The binder covered a mostly helical surface of its target, a four-helix bundle protein, where lysines and arginines lay among hydrophobic side chains from both ends of the sequence. The binder was an antibody Fv, numbered here sequentially along each chain. All structures and effects on binding were computed, not measured.

Target: MEKIMKIKSYKDLNIWKRSIVVVKDIYKITKNFPKEEIYGLTSQLRKSAVSIPSNIAEGFARFYNKEYRKFLFISLGSCAELSTQIIIALRLGYLESKEADRLLNKIDEISKMTMSLIKRLNILSND

Starting design: VH: EVQLVESGGGLIQPGGSLRLSCAASGLTLSSNDMSWVRQAPGKGLEWVSVIDDDGSTHYADSVKGRFTISRDNSKNTLYLQMNSLRAEDTAVYYCARGYLIFLSWGQGTLVTVSS VL: DIQMTQSPSSLSASVGDRVTITCQASQDINGFVNWYQQKPGKAPKLLIYDADNLHTGVPSRFSGSGSGTDFTFTISSLQPEDIATYYCQQGEPLPATFGQGTRLEIK

Structure prediction before any mutation:
């Protein structure tokens, strides 16, 4: 058994797996956005969504827990950014209320789980 | 050595209010996440609430809106204000260090809610 | 909320026996399970965190394993002082949730 037996890769983290699903959802819904948003809100939503799993993965790859926590906090910031952009898309009429709520709930779950991991690393840290 | 000492438990009628205290030594409350965990007589453990080192608070659904966790950093003391008490709130209430890993526990204080 | 189901609810074993307690989560919690010991009349005490990490000062006869939804707690050679109720607890999302407990007695 390896020394990190249950979590051998960032790909095994629930926060990473769930954030990949959110990325797929964002790419799907933004296909229906007006073409004038291609370099506007569409681009911003996709960038924020991709940033979440990207920073989780980068943090996991870091040797020190302090750096790992730093990247997890960056992922939380991206969650807040994406949630805000979804609310903007809803208010502009690009999303139905039901779909926006579904996405916001998924992002909220990722945020809570990410904070839990940050707190775990903080309490167990010896940086 | 971390020590957590709960106080303020007692007998109260349904609908009443009670304030629990947890005096901490060997750790600084402003630098730690702190929780309340309860245990009904003869039953298992139930997480109640947490206040993180930033002061953000979270509550179990069963107590949300009725209980308030707080702290006084100058006294290094954690509080649980319990309002609108119900019979099912009867439990030993433990003060614990941690958010989701409970590293240190007090010995608990008994709250009995009975007519 | 994530439900944690322990098995068995109680067991009796002799000093020196290997004791195994299992815990099942209602969804994948990675390996974020903690194990606590509660002796009669006392507060709980953390034994194992994140499935398999022994907390400081805990005797090496205690161990844990598992991932995903299925977790195991083991006492390799039961001692008289191990009489207690043992709880698993998931630590991935709030609310923190505990198994119902396993009462361990010495024959």
């Amino acid at each position: 058994m390896e020394k990190i037996m249950k979590i051998k890769s960032y790909k095994d983290l629930n926060i990473w797996k769930r954030s990949i699903v959110v990325v797929k959802d964002i790419y799907k819904i933004t296909k229906n956005f007006p073409k004038e948003e291609i370099y506007g809100l569409t681009s911003q939503l996709r960038k924020s969504a991709v940033s979440i799993p990207s920073n989780i993965a980068e943090g996991f790859a870091r040797f020190y827990n302090k750096e790992y926590r730093k990247f997890l906090f960056i992922s939380l910031g991206s969650c807040a950014e994406l949630s805000t952009q979804i609310i903007i898309a809803l208010r502009l009429g690009y999303l139905e209320s039901k779909e926006a709520d579904r996405l916001l709930n998924k992002i909220d779950e990722i945020s809570k789980m990410t904070m839990s991991l940050i707190k775990r690393l903080n309490i167990l840290s010896n940086d | 050595e971390v020590q957590l000492v709960e106080s303020g438990g007692g007998l109260i009628q349904p609908g009443g209010s009670l304030r629990l205290s947890c005096a901490a030594s060997g750790l600084t409350l402003s630098s730690n996440d702190m929780s309340w965990v309860r245990q009904a007589p003869g039953k298992g453990l139930e997480w109640v609430s947490v206040i993180d080192d930033d002061g953000s608070t979270h509550y179990a659904d069963s107590v949300k809106g009725r209980f308030t966790i707080s702290r006084d950093n100058s006294k290094n003391t954690l509080y649980l204000q319990m309002n609108s008490l119900r019979a099912e709130d009867t439990a030993v209430y433990y003060c614990a260090r941690g958010y989701l890993i409970f590293l240190s526990w007090g010995q608990g204080t008994l709250v009995t809610v009975s007519s | 909320d994530i439900q944690m189901t322990q098995s068995p609810s109680s067991l009796s074993a002799s000093v020196g026996d290997r004791v195994t307690i299992t815990c099942q989560a209602s969804q994948d919690i990675n390996g974020f399970v903690n194990w606590y010991q509660q002796k009669p009349g006392k507060a709980p005490k953390l034994l194992i965190y994140d499935a398999d990490n022994l907390h400081t000062g805990v005797p090496s006869r205690f161990s844990g394993s598992g991932s995903g939804t299925d977790f195991t707690f083991t006492i390799s050679s039961l001692q008289p002082e191990d009489i207690a109720t043992y709880y698993c607890q998931q630590g991935e999302p709030l609310p923190a949730t505990f198994g119902q407990g396993t009462r361990l007695e010495i024959k």

The first step put tyrosine in place of heavy-chain Asp53, serine in place of light-chain Gln27 and asparagine in place of light-chain Asp52. Predicted affinity was far lower, so the starting design remained the baseline, the design to beat. Asp53 had formed a salt bridge with target Lys119, while the other two only grazed the target. Losing that bridge may have mattered, but the variant could not be placed reliably.

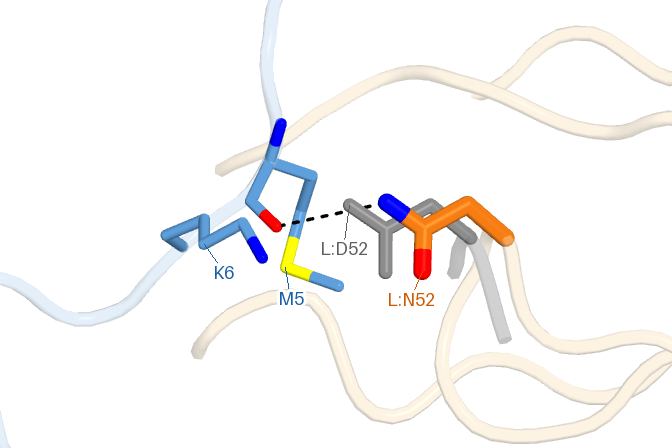
Asparagine in place of light-chain Asp52, near target Met5 and Lys6, with the old side chain gray, the new one orange and target residues blue. Dashes in these pictures mark polar contacts in a single prediction; the description keeps to bonds found in a majority of the models.

Step two, glutamate in place of light-chain Asp50, was predicted to impair binding severely and was dropped. The aspartate had rested against target Arg120 in a salt bridge, and no dependable arrangement emerged with glutamate. Since the charge was unchanged, side-chain length probably mattered here.

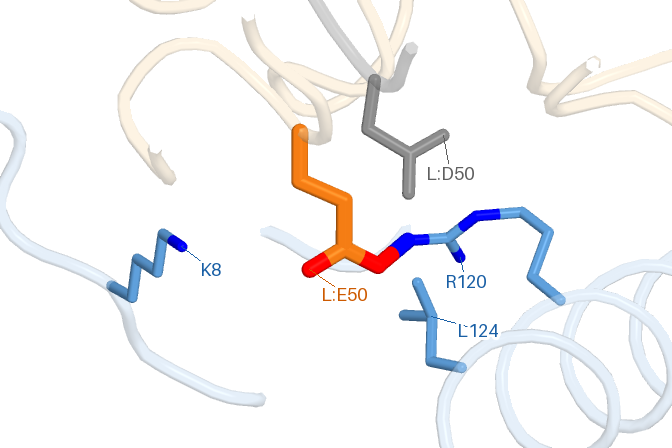
Glutamate in place of light-chain Asp50, with target Lys8, Arg120 and Leu124.

Step three, isoleucine in place of light-chain Pro93, was predicted to improve binding and gave a new baseline. Proline had only brushed target Met113 and Ser116, whereas isoleucine settled against Lys112 and Met113. Its branched hydrocarbon plausibly suited the methionine and the nonpolar stem of the lysine.

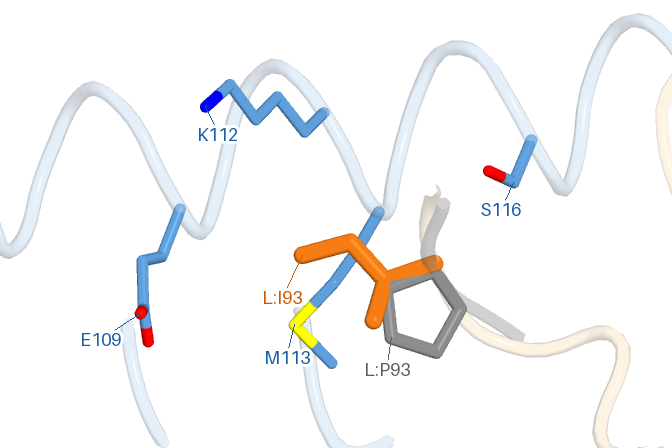
Isoleucine in place of light-chain Pro93, with target Lys112, Met113 and Ser116.

With tryptophan in place of heavy-chain Asp53, step four had lower predicted affinity and was discarded. The salt bridge to target Lys119 gave way to glancing contact with Lys119 and Asn122. Light-chain Asp52 gained contact with target Lys6, apparently too little to repay the lost charge pair.

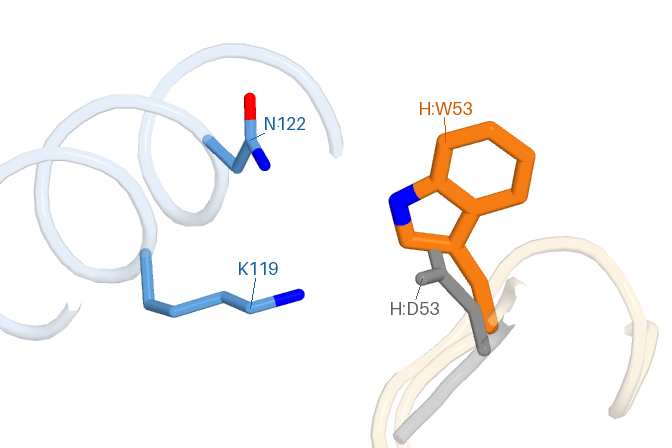
Tryptophan in place of heavy-chain Asp53, near target Lys119 and Asn122.

Step five combined tryptophan in place of heavy-chain Ile101, tyrosine in place of light-chain Ala51 and serine in place of light-chain Glu92. Predicted affinity was much lower, and the baseline stood. Of the three, only Glu92 had been firmly engaged, lying against target Met113 with a hydrogen bond to Asn14 and a backbone hydrogen bond to Ser116. Serine may have been too short, but without a trustworthy structure the cause stayed open.

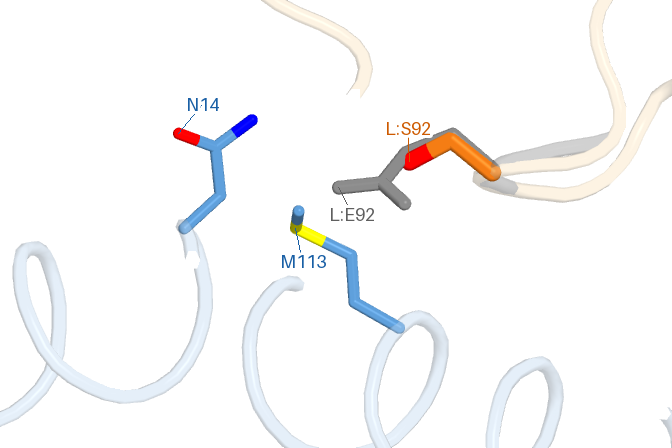
Serine in place of light-chain Glu92, with target Asn14 and Met113.

Step six put glutamine in place of heavy-chain Leu103, leucine in place of light-chain Gly31 and tyrosine in place of light-chain Phe32. Predicted affinity was essentially unchanged, and the edits were not kept. Glutamine still met target Ile123, leucine reached Lys6, and tyrosine held Arg120 but let go of Ile7. Light-chain Asn30 also lost a hydrogen bond to target Asn14, so gains and losses may have cancelled.

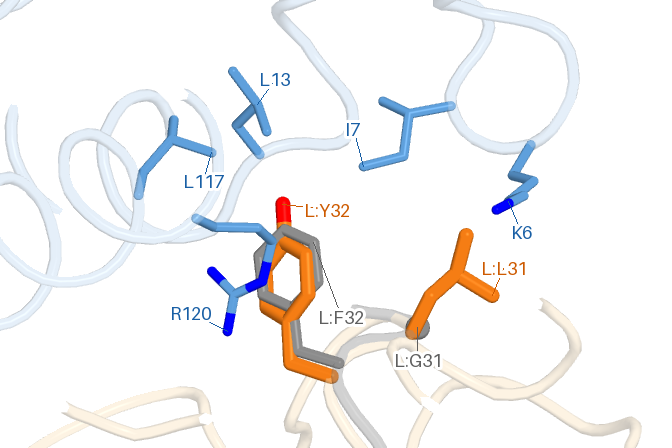
Tyrosine in place of light-chain Phe32 and leucine in place of light-chain Gly31, near target Lys6, Ile7 and Arg120.

Serine in place of light-chain Leu94, step seven, was predicted to impair binding greatly and was rejected. Leucine had merely skimmed target Ser116, and the variant's position was uncertain, so the contacts did not explain the loss. Perhaps leucine supported the shape of its loop.

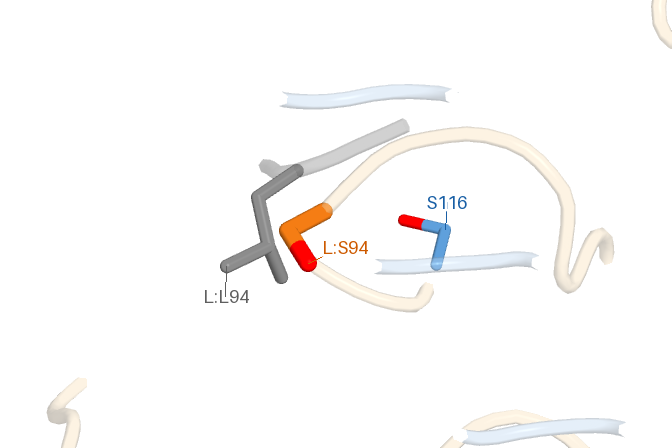
Serine in place of light-chain Leu94, near target Ser116.

Step eight brought leucine in place of heavy-chain Ile101, valine in place of heavy-chain Leu103 and aspartate in place of light-chain Asn30. Predicted affinity was higher, and all three joined the baseline. Leucine leaned on target Leu124, where isoleucine had only skirted Arg120 and Ile123, and valine preserved the contact with Ile123. Aspartate gave up target Ile7 and the Asp12 backbone but nestled against Leu13 and Asn14, still hydrogen-bonding to the latter. Closer packing may have helped, though no single edit could be credited.

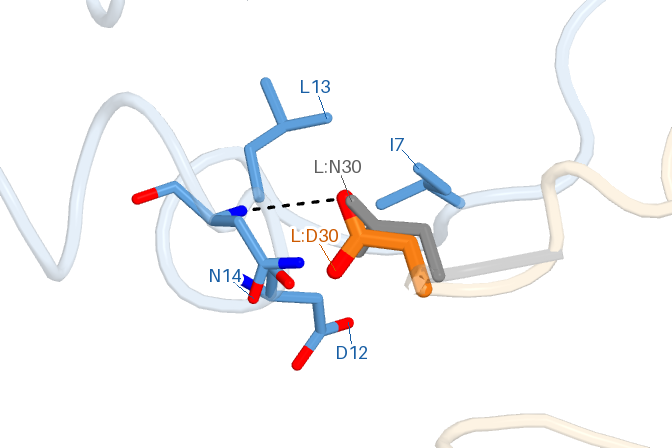
Aspartate in place of light-chain Asn30, with target Ile7, Asp12, Leu13 and Asn14.

In step nine, phenylalanine in place of light-chain His55 left predicted affinity about the same and was not retained. Neither residue made lasting contact with the target, which probably explained the indifference.

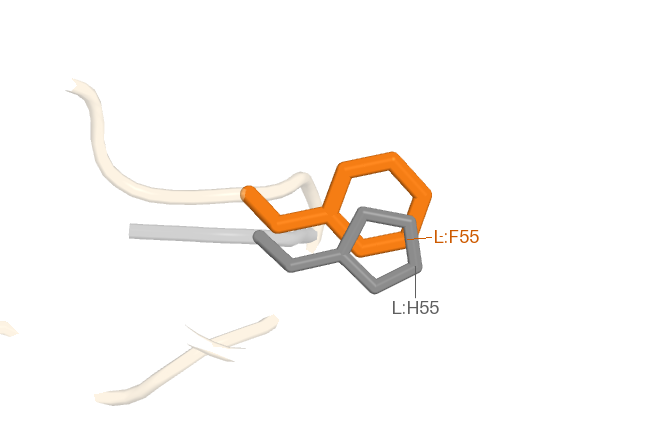
Phenylalanine in place of light-chain His55, with no target residue close enough to draw.

Step ten put tryptophan in place of heavy-chain Asp52, light-chain Gly91 and light-chain Glu92. The set was predicted to impair binding sharply, and the baseline held. Asp52 had been salt-bridged to target Lys119, Gly91 had made a backbone hydrogen bond to target Arg120, and Glu92 had engaged target Asn14, Met113 and Ser116. The bulky rings may have crowded these polar contacts, although the modelled complex was too uncertain to tell.

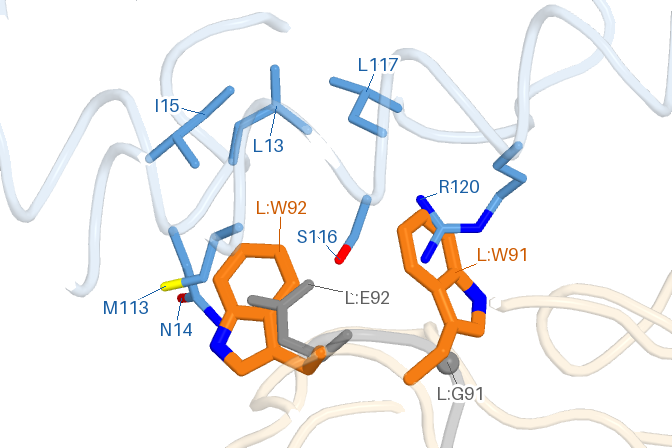
Tryptophan in place of light-chain Gly91 and Glu92, laid onto the earlier design's pose near target Asn14, Met113, Ser116 and Arg120.

Step eleven tried aspartate in place of heavy-chain Asn32, glutamate in place of heavy-chain Asp52 and isoleucine in place of light-chain Asp30. Predicted affinity was lower, and none was kept. The new aspartate hardly reached target Asn126, while glutamate maintained the bridge to Lys119. Isoleucine added contact with target Ile7 but lost the hydrogen bonds to Asn14, a plausible cost even though heavy-chain Leu101 gained target Ile123.

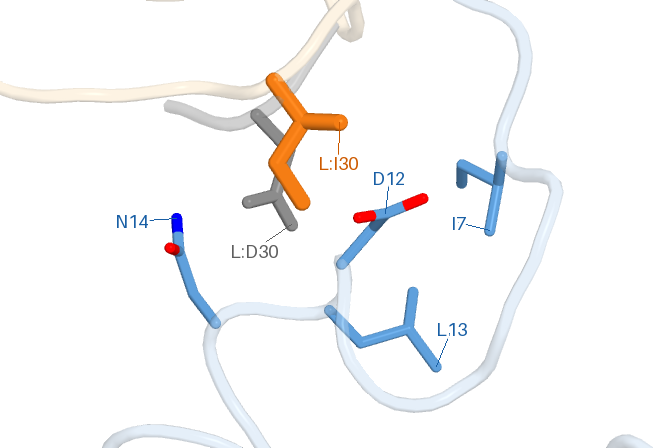
Isoleucine in place of light-chain Asp30, with target Ile7, Leu13 and Asn14.

Step twelve, valine in place of heavy-chain Leu100, was predicted to improve binding and entered the baseline. Leucine had lain against target Ser116, and valine met Arg120 as well. Heavy-chain Leu101 gained target Ile123 and light-chain Asp30 gained target Ile7, while light-chain Gly91 and Glu92 lost their backbone hydrogen bonds. The smaller side chain may have let the surfaces settle more snugly.

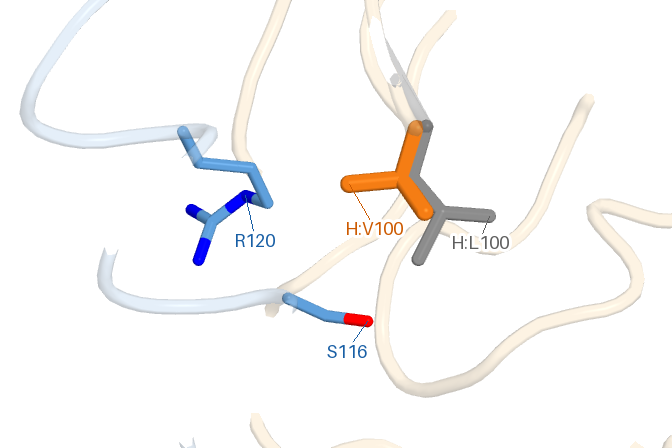
Valine in place of heavy-chain Leu100, with target Ser116 and Arg120.

Step thirteen put tryptophan in place of heavy-chain Tyr99, phenylalanine in place of light-chain Gly31 and tyrosine in place of light-chain Asp50. Predicted affinity was far lower, leaving the baseline intact. Tryptophan kept the contacts with target Met115, Ser116 and Lys119, and phenylalanine pressed against Ile7. Tyrosine traded the salt bridge with target Arg120 for a hydrogen bond to its backbone and packing against Arg120 and Leu124. Light-chain Gly91 and Glu92 gained polar links to that arginine, but heavy-chain Asp52 and Leu101 lost packing contacts. Those losses and the broken bridge may have outweighed the gains.

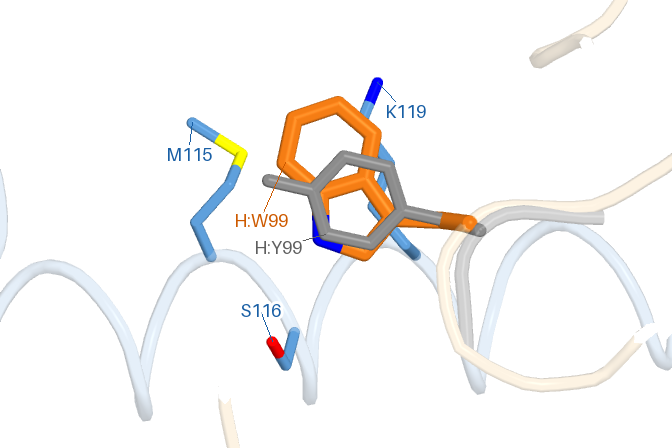
Tryptophan in place of heavy-chain Tyr99, with target Met115, Ser116 and Lys119.

Step fourteen combined glutamate in place of heavy-chain Asp33, leucine in place of light-chain Ile29 and proline in place of light-chain Tyr49. It was predicted to impair binding and was set aside. Glutamate retained the bridge to target Lys119, and leucine, like isoleucine, scarcely met Asn14. Proline lost most of the tyrosine's contact with target Leu124 and may also have strained the antibody framework.

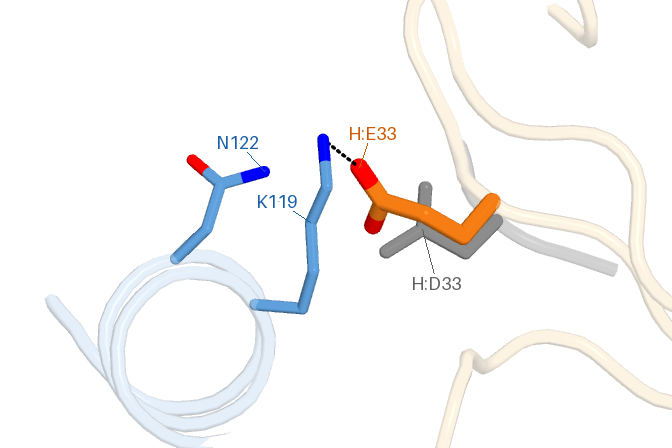
Glutamate in place of heavy-chain Asp33, with target Lys119 and Asn122.

The best design was the baseline from step twelve, with far higher predicted affinity than the start. It carried heavy-chain Val100, Leu101 and Val103, and light-chain Asp30 and Ile93.

Final design: VH: EVQLVESGGGLIQPGGSLRLSCAASGLTLSSNDMSWVRQAPGKGLEWVSVIDDDGSTHYADSVKGRFTISRDNSKNTLYLQMNSLRAEDTAVYYCARGYVLFVSWGQGTLVTVSS VL: DIQMTQSPSSLSASVGDRVTITCQASQDIDGFVNWYQQKPGKAPKLLIYDADNLHTGVPSRFSGSGSGTDFTFTISSLQPEDIATYYCQQGEILPATFGQGTRLEIK

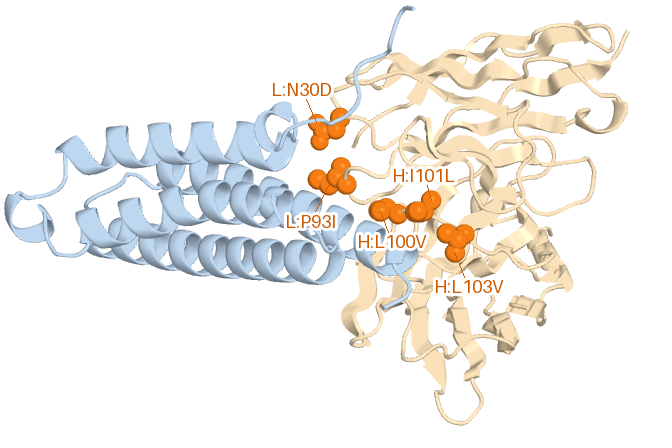
The whole final complex, with the target pale blue, the binder pale orange and side chains that differ from the start as orange spheres.

The predictions favored short acidic side chains facing the target's positive charges: heavy-chain Asp33, Asp52 and Asp53 around target Lys119, and light-chain Asp50 at target Arg120. They also favored hydrogen-bonding partners for target Asn14, supplied by light-chain Asp28, Asp30 and Glu92. Moderately sized aliphatic residues suited the neighboring surface, with light-chain Ile93 on target Lys112 and Met113, heavy-chain Val100 on target Ser116 and Arg120, and heavy-chain Leu101 and Val103 on the target's Ile123 and Leu124 patch. Heavy-chain Tyr99 and light-chain Phe32 and Tyr49 added aromatic packing.

The predictions argued against lengthening light-chain Asp50, replacing the interface acids with aromatic rings, or putting serine in place of light-chain Leu94. More tentatively, since those edits came in groups, they disfavored giving up hydrogen bonds to target Asn14 or putting proline in place of light-chain Tyr49.